A phenylalanine stands out among the smaller side chains on the strands of this site, which also takes in nearby loops and helices. It belongs to the target, a molybdopterin synthase sulfur carrier subunit from Eubacteriales. All structures and binding effects here are computed by a predictive model, not measured.

Target sequence: MSGGGCMVTVKIFGVARLRAGTGTFRCDENEVKNIDGLLNRIPNTTRKEAKDLVVLVNGNPAGRHRSLKDGDEVALLAPAGGG

Starting antibody Fv: VH: QVQLVQSGAEVKKPGSSVKVSCKASGGSIKEFGISWVRQAPGQGLEWMGWIILIIDKTNYAQKFQGRVIITADESSNTAYMELNSLKSEDTAVYYCAKRDLLVNVYSDDSYGSYFDIWGQGTMVTVSS VL: DIVLTQTPLSLPVSLGDQASISCRSSQSVDEDDDDISLHWYLQKPGQSPKLLIYKISNRDSGVPDRFSGSGSGTDFTLKISRVEAEDLGVYFCSQVSDNGQYTFGAGTKLELK

Numbering runs sequentially along each chain. Binder residues are marked VH or VL. Each round edits the reference, the best design so far, and is compared with it.

## Round 1

VH I55, in CDR-H2, packs against target F13, A75 and L77. VL D34, in CDR-L1, touches target G63 and H65 and hydrogen bonds to the backbone of H65 and R66. What follows from I to V at position 55 of VH with D to G at position 34 of VL?

Prediction: Computed binding goes down, and the reference stays. No reliable pose emerges. Both edits remove atoms that made contacts, so either could be responsible.

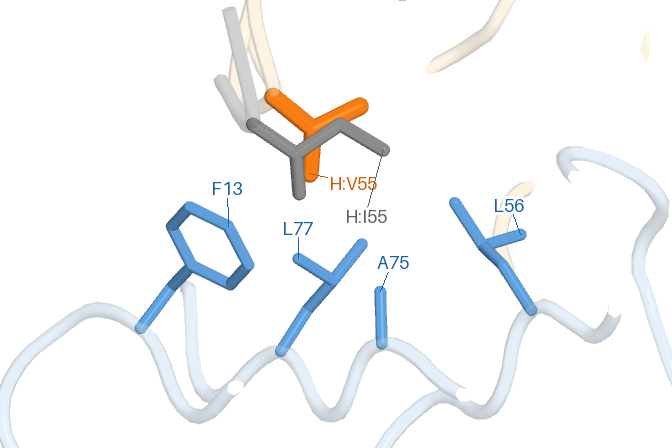
VH I to V at position 55 near target F13, L56, A75 and L77, with the old side chain gray, the new one orange and target residues blue. Each close-up shows one of several predicted models, with close polar atoms joined by dashes; the text follows the consensus of the predictions, so the two can differ.

## Round 2

In CDR-H3, VH R99 hydrogen bonds to the backbone of target G59, and VH Y111 rests on target P61. What do R to H at position 99 and Y to D at position 111 do together?

Prediction: The pair is predicted to diminish binding and is dropped. The model cannot place the binder confidently. Histidine may fall short of the backbone, or aspartate may make a poor partner for proline's nonpolar ring.

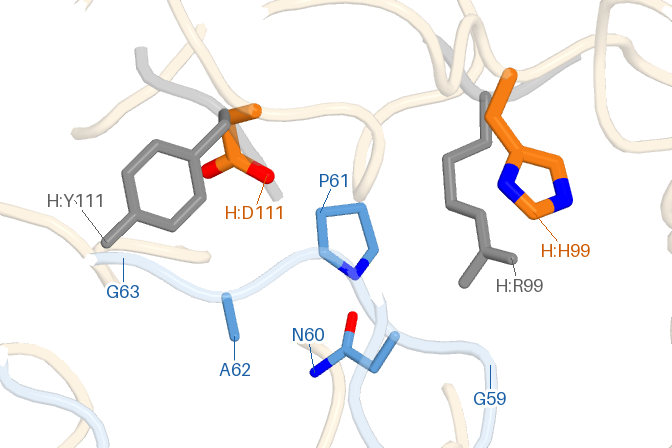
VH R to H at position 99 and Y to D at position 111, beside target G59 through G63.

## Round 3

VH I55 still covers target F13, A75 and L77, and VL D34 still bonds to the target's H65 and R66 backbone. How does I to L at position 55 of VH fare with D to L at position 34 of VL?

Prediction: This is expected to be a weaker binder, so the reference holds. The pose is again uncertain. Leucine changes the branching at one position and removes side-chain hydrogen bonding at the other, and the two effects cannot be separated.

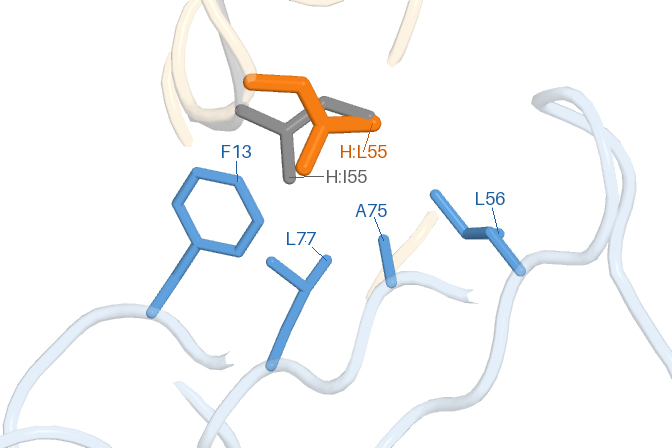
VH I to L at position 55, near target F13, L56, A75 and L77.

## Round 4

VH Y111 lies against target P61. What about Y to I at position 111 alone?

Prediction: The edit is predicted to boost binding and enters the reference. Isoleucine keeps the P61 contact, while VL V96 gains one with target N60. A compact hydrophobic side chain may let the binder settle closer to this loop.

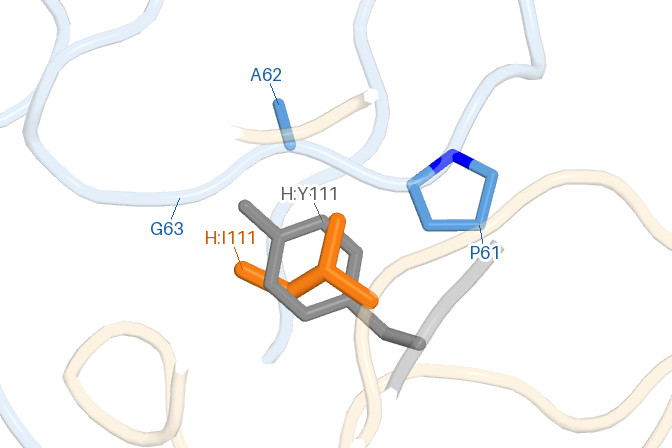
VH Y to I at position 111, beside target P61, A62 and G63.

## Round 5

VH L102, in CDR-H3, contacts target V54, while VL D35, in CDR-L1, only grazes target N60 and P61. What comes of L to F at position 102 of VH and D to S at position 35 of VL?

Prediction: Computed binding goes up, and both edits carry forward. VH F102 spans target V54, L77, P79 and A80, and VL S35 packs against target N60. Nearby, VL D34 loses its packing on target G63 and a hydrogen bond to the R64 backbone. The ring plausibly covers more nonpolar surface, though this round cannot divide the credit.

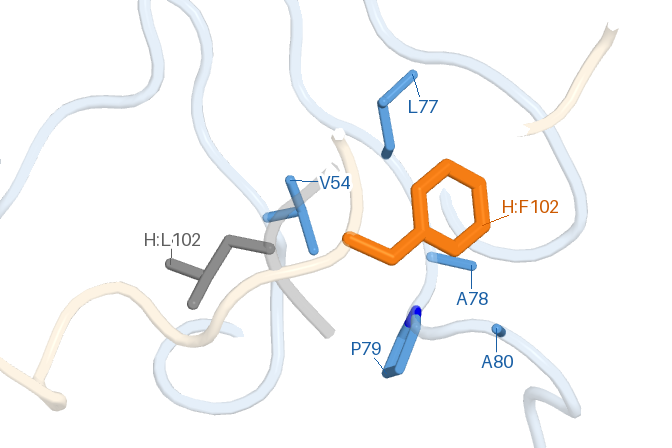
VH L to F at position 102 near target V54, L77, P79 and A80, with the old binder laid onto the new pose.

## Round 6

VH I54, in CDR-H2, touches target L77. Does I to V at position 54 matter?

Prediction: Computed binding is essentially unchanged, and isoleucine stays. Valine still reaches L77, suggesting the extra carbon adds little. A backbone hydrogen bond between VH V105 and target R64 disappears without evident cost.

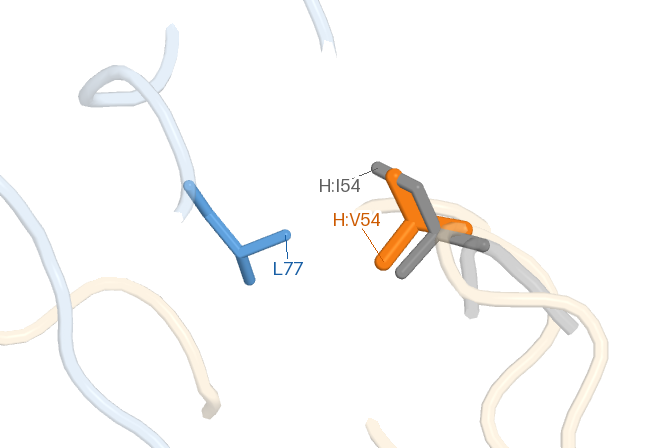
VH I to V at position 54, next to target L77.

## Round 7

VH S113, in CDR-H3, brushes target P61. VL S97, in CDR-L3, makes a backbone hydrogen bond to target N60. What happens with S to N at position 113 of VH and S to P at position 97 of VL?

Prediction: The variant is inferior by the score and is set aside. VH N113 packs against N60, but VL P97 hardly meets it and the hydrogen bond is gone. Proline's missing amide hydrogen could explain this, although the asparagine may also contribute.

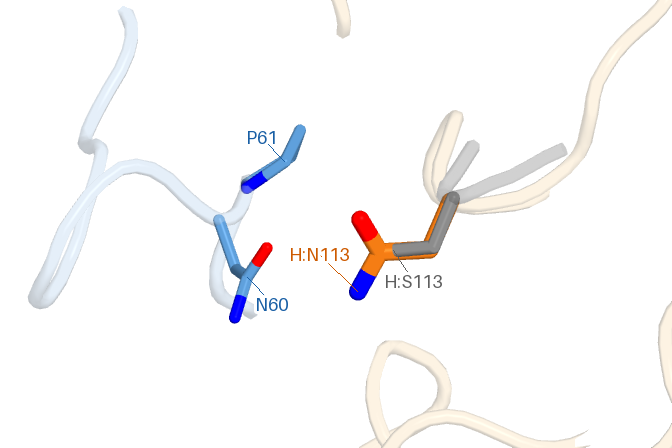
VH S to N at position 113, near target N60 and P61.

## Round 8

VH Y106, in CDR-H3, hydrogen bonds to target D36 and R47 and lies against L39, K51 and R64. What is the effect of Y to I at position 106?

Prediction: The edit is expected to reduce affinity sharply, so tyrosine stays. Isoleucine retains only K51, and VH F102 and V105 also lose contacts. This partly polar pocket seems to need both the ring's reach and its hydroxyl, which may anchor the surrounding CDR loop.

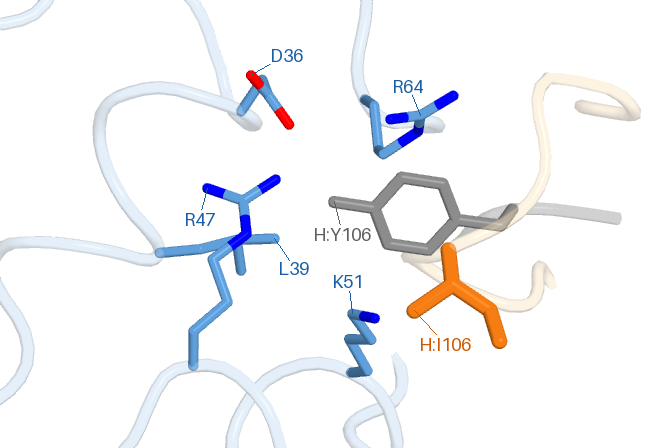
VH Y to I at position 106, among target D36, L39, R47, K51 and R64.

## Round 9

VH F102 covers target V54, L77, P79 and A80. What does F to L at position 102 do, with VL S35 in place?

Prediction: The reversal is predicted to diminish binding, and phenylalanine remains. Leucine reaches only A80. This isolates a benefit of the ring, probably its ability to bridge the whole hydrophobic patch.

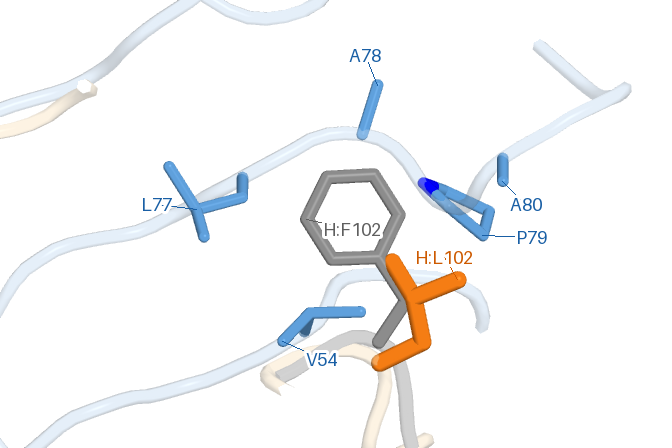
VH F to L at position 102, near target V54, L77, P79 and A80.

## Round 10

VL D34 now only skims target G63. How does D to S at position 34 fare?

Prediction: The two designs are about level by the score, and the reference stands. Serine makes no lasting contact, and VH Y106 loses its contact with target L39. The aspartate seems dispensable in this pose, though it may have mattered earlier when it made hydrogen bonds.

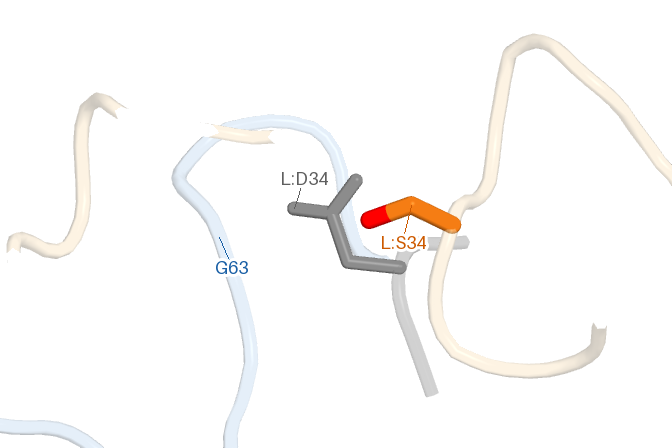
VL D to S at position 34, near target G63.

## Round 11

VH V105, in CDR-H3, packs against target V55, G63 and R64 and shares a backbone hydrogen bond with R64. What follows from V to P at position 105?

Prediction: Proline is expected to enhance affinity and joins the reference. It keeps V55, G63 and the backbone bond, which its carbonyl can still accept. VH Y106 loses its hydrogen bond to target R47 but gains packing on D36 and a backbone bond to R64. Proline may stiffen the loop in a shape that fits.

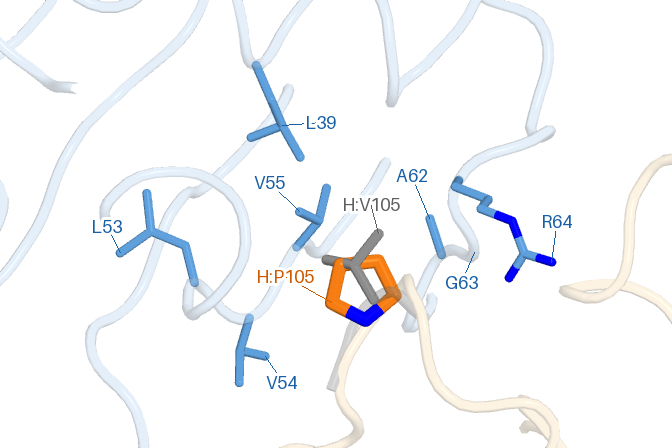
VH V to P at position 105, near target V55, G63 and R64.

## Round 12

VH I52, in CDR-H2, sits against target L56 and G59. VH D108, in CDR-H3, forms a salt bridge with target R64. What do I to F at position 52 and D to S at position 108 produce?

Prediction: This is expected to be a much weaker binder and is discarded. No dependable pose is found. The ring may crowd a tight spot, and serine cannot supply the charge pairing, so either or both may be at fault.

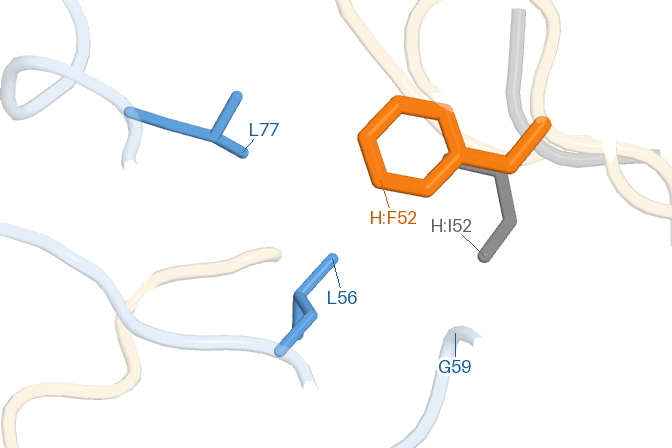
VH I to F at position 52, near target L56, G59 and L77.

## Round 13

VH K30, in CDR-H1, has no persistent contact with the target. Does K to L at position 30 change anything?

Prediction: Computed binding holds roughly steady, and lysine is kept. Leucine makes no stable contact either, probably because the position is too distant. VH I111 slips off target P61 without apparent penalty.

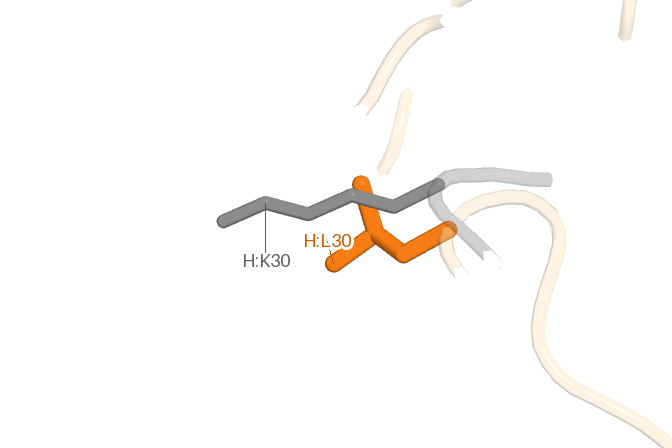
VH K to L at position 30, with no target residue close enough to draw.

## Round 14

VL Y102, in CDR-L3, also lacks a steady target contact. What about Y to W at position 102?

Prediction: Affinity is expected to stay about the same, and the reference is retained. Tryptophan just grazes target N60, while VL S97 loses its bond to N60 and VH I111 leaves target P61. The contacts do not explain why these losses cost so little.

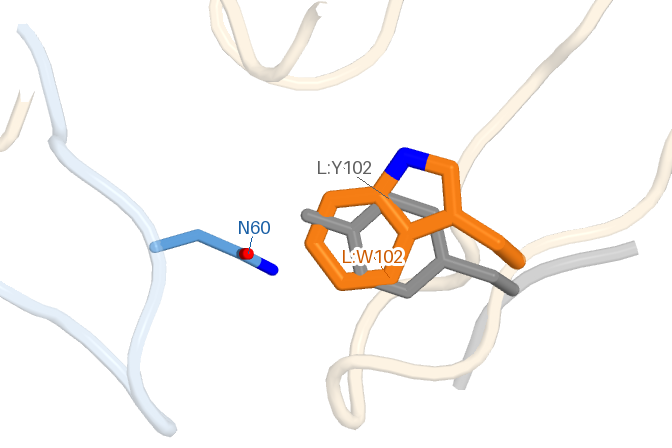
VL Y to W at position 102, near target N60.

## Round 15

VH S113 lightly touches target N60 and P61, while VL E31, in CDR-L1, has no regular contact. What results from S to N at position 113 of VH with E to P at position 31 of VL?

Prediction: Computed binding goes down, and neither edit is kept. VH N113 again packs against N60, and VL P31 makes no steady contact. Both variants carrying this asparagine fare worse, which casts suspicion on it, but each also introduces a proline.

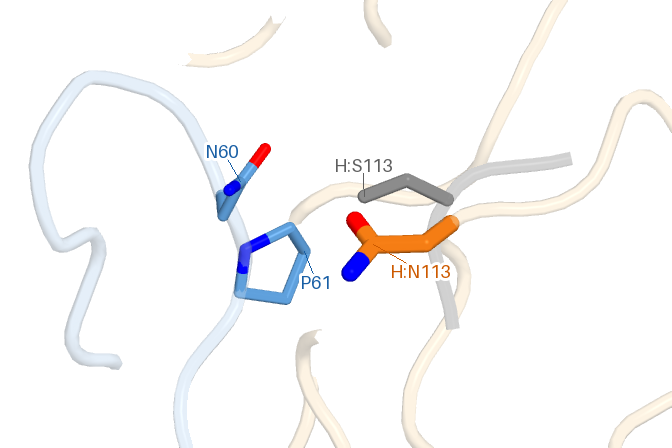
VH S to N at position 113, beside target N60 and P61.

## The resulting design

The best design is the reference from round 11: VH: QVQLVQSGAEVKKPGSSVKVSCKASGGSIKEFGISWVRQAPGQGLEWMGWIILIIDKTNYAQKFQGRVIITADESSNTAYMELNSLKSEDTAVYYCAKRDLFVNPYSDDSIGSYFDIWGQGTMVTVSS VL: DIVLTQTPLSLPVSLGDQASISCRSSQSVDEDDDSISLHWYLQKPGQSPKLLIYKISNRDSGVPDRFSGSGSGTDFTLKISRVEAEDLGVYFCSQVSDNGQYTFGAGTKLELK

It differs from the start by VH F102, P105 and I111 and VL S35. It is expected to be a much stronger binder, although its modelled interface is only moderately confident.

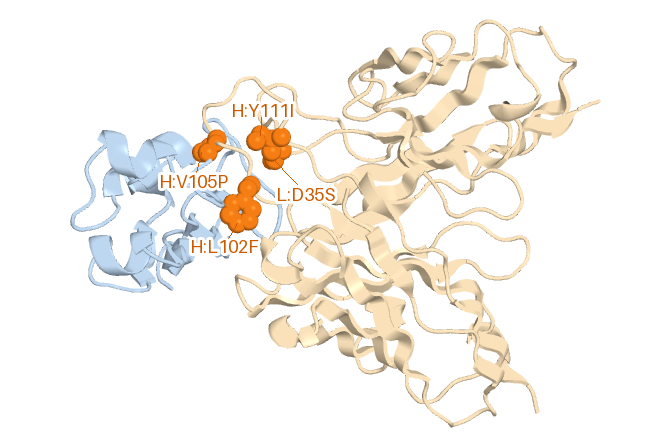
The whole final complex, with the target pale blue, the binder pale orange and side chains that differ from the start as orange spheres.

## What the target wants

The predictions favor an interface carried by CDR-H3. VH position 106 wants tyrosine, with its hydroxyl at target D36 and its ring among L39, K51 and R64. VH 102 wants an aromatic ring across target V54, L77, P79 and A80. Proline suits VH 105, against target V55 and G63, and a compact hydrophobic residue suits VH 111, against target P61.

Around this core, the favored design keeps VH I52 and I55 on the target's nonpolar strand surface and VH R99 at the target G59 backbone. It also pairs charges: VH D108 with target R64, VH K57 with E73, VL D33 with R66, and VL D98 with R66 and K69. None of these is tested alone. The edits tried singly at VH 30 and 54 and VL 34 and 102 make little predicted difference.

The predictions argue most clearly against replacing the rings at VH 102 and 106 with aliphatic side chains. On evidence from paired edits only, they also discourage added bulk at VH 52 or 113, reshaping VH 55 or 99, removing the charge at VH 108, aspartate at VH 111, and proline at VL 31 or 97.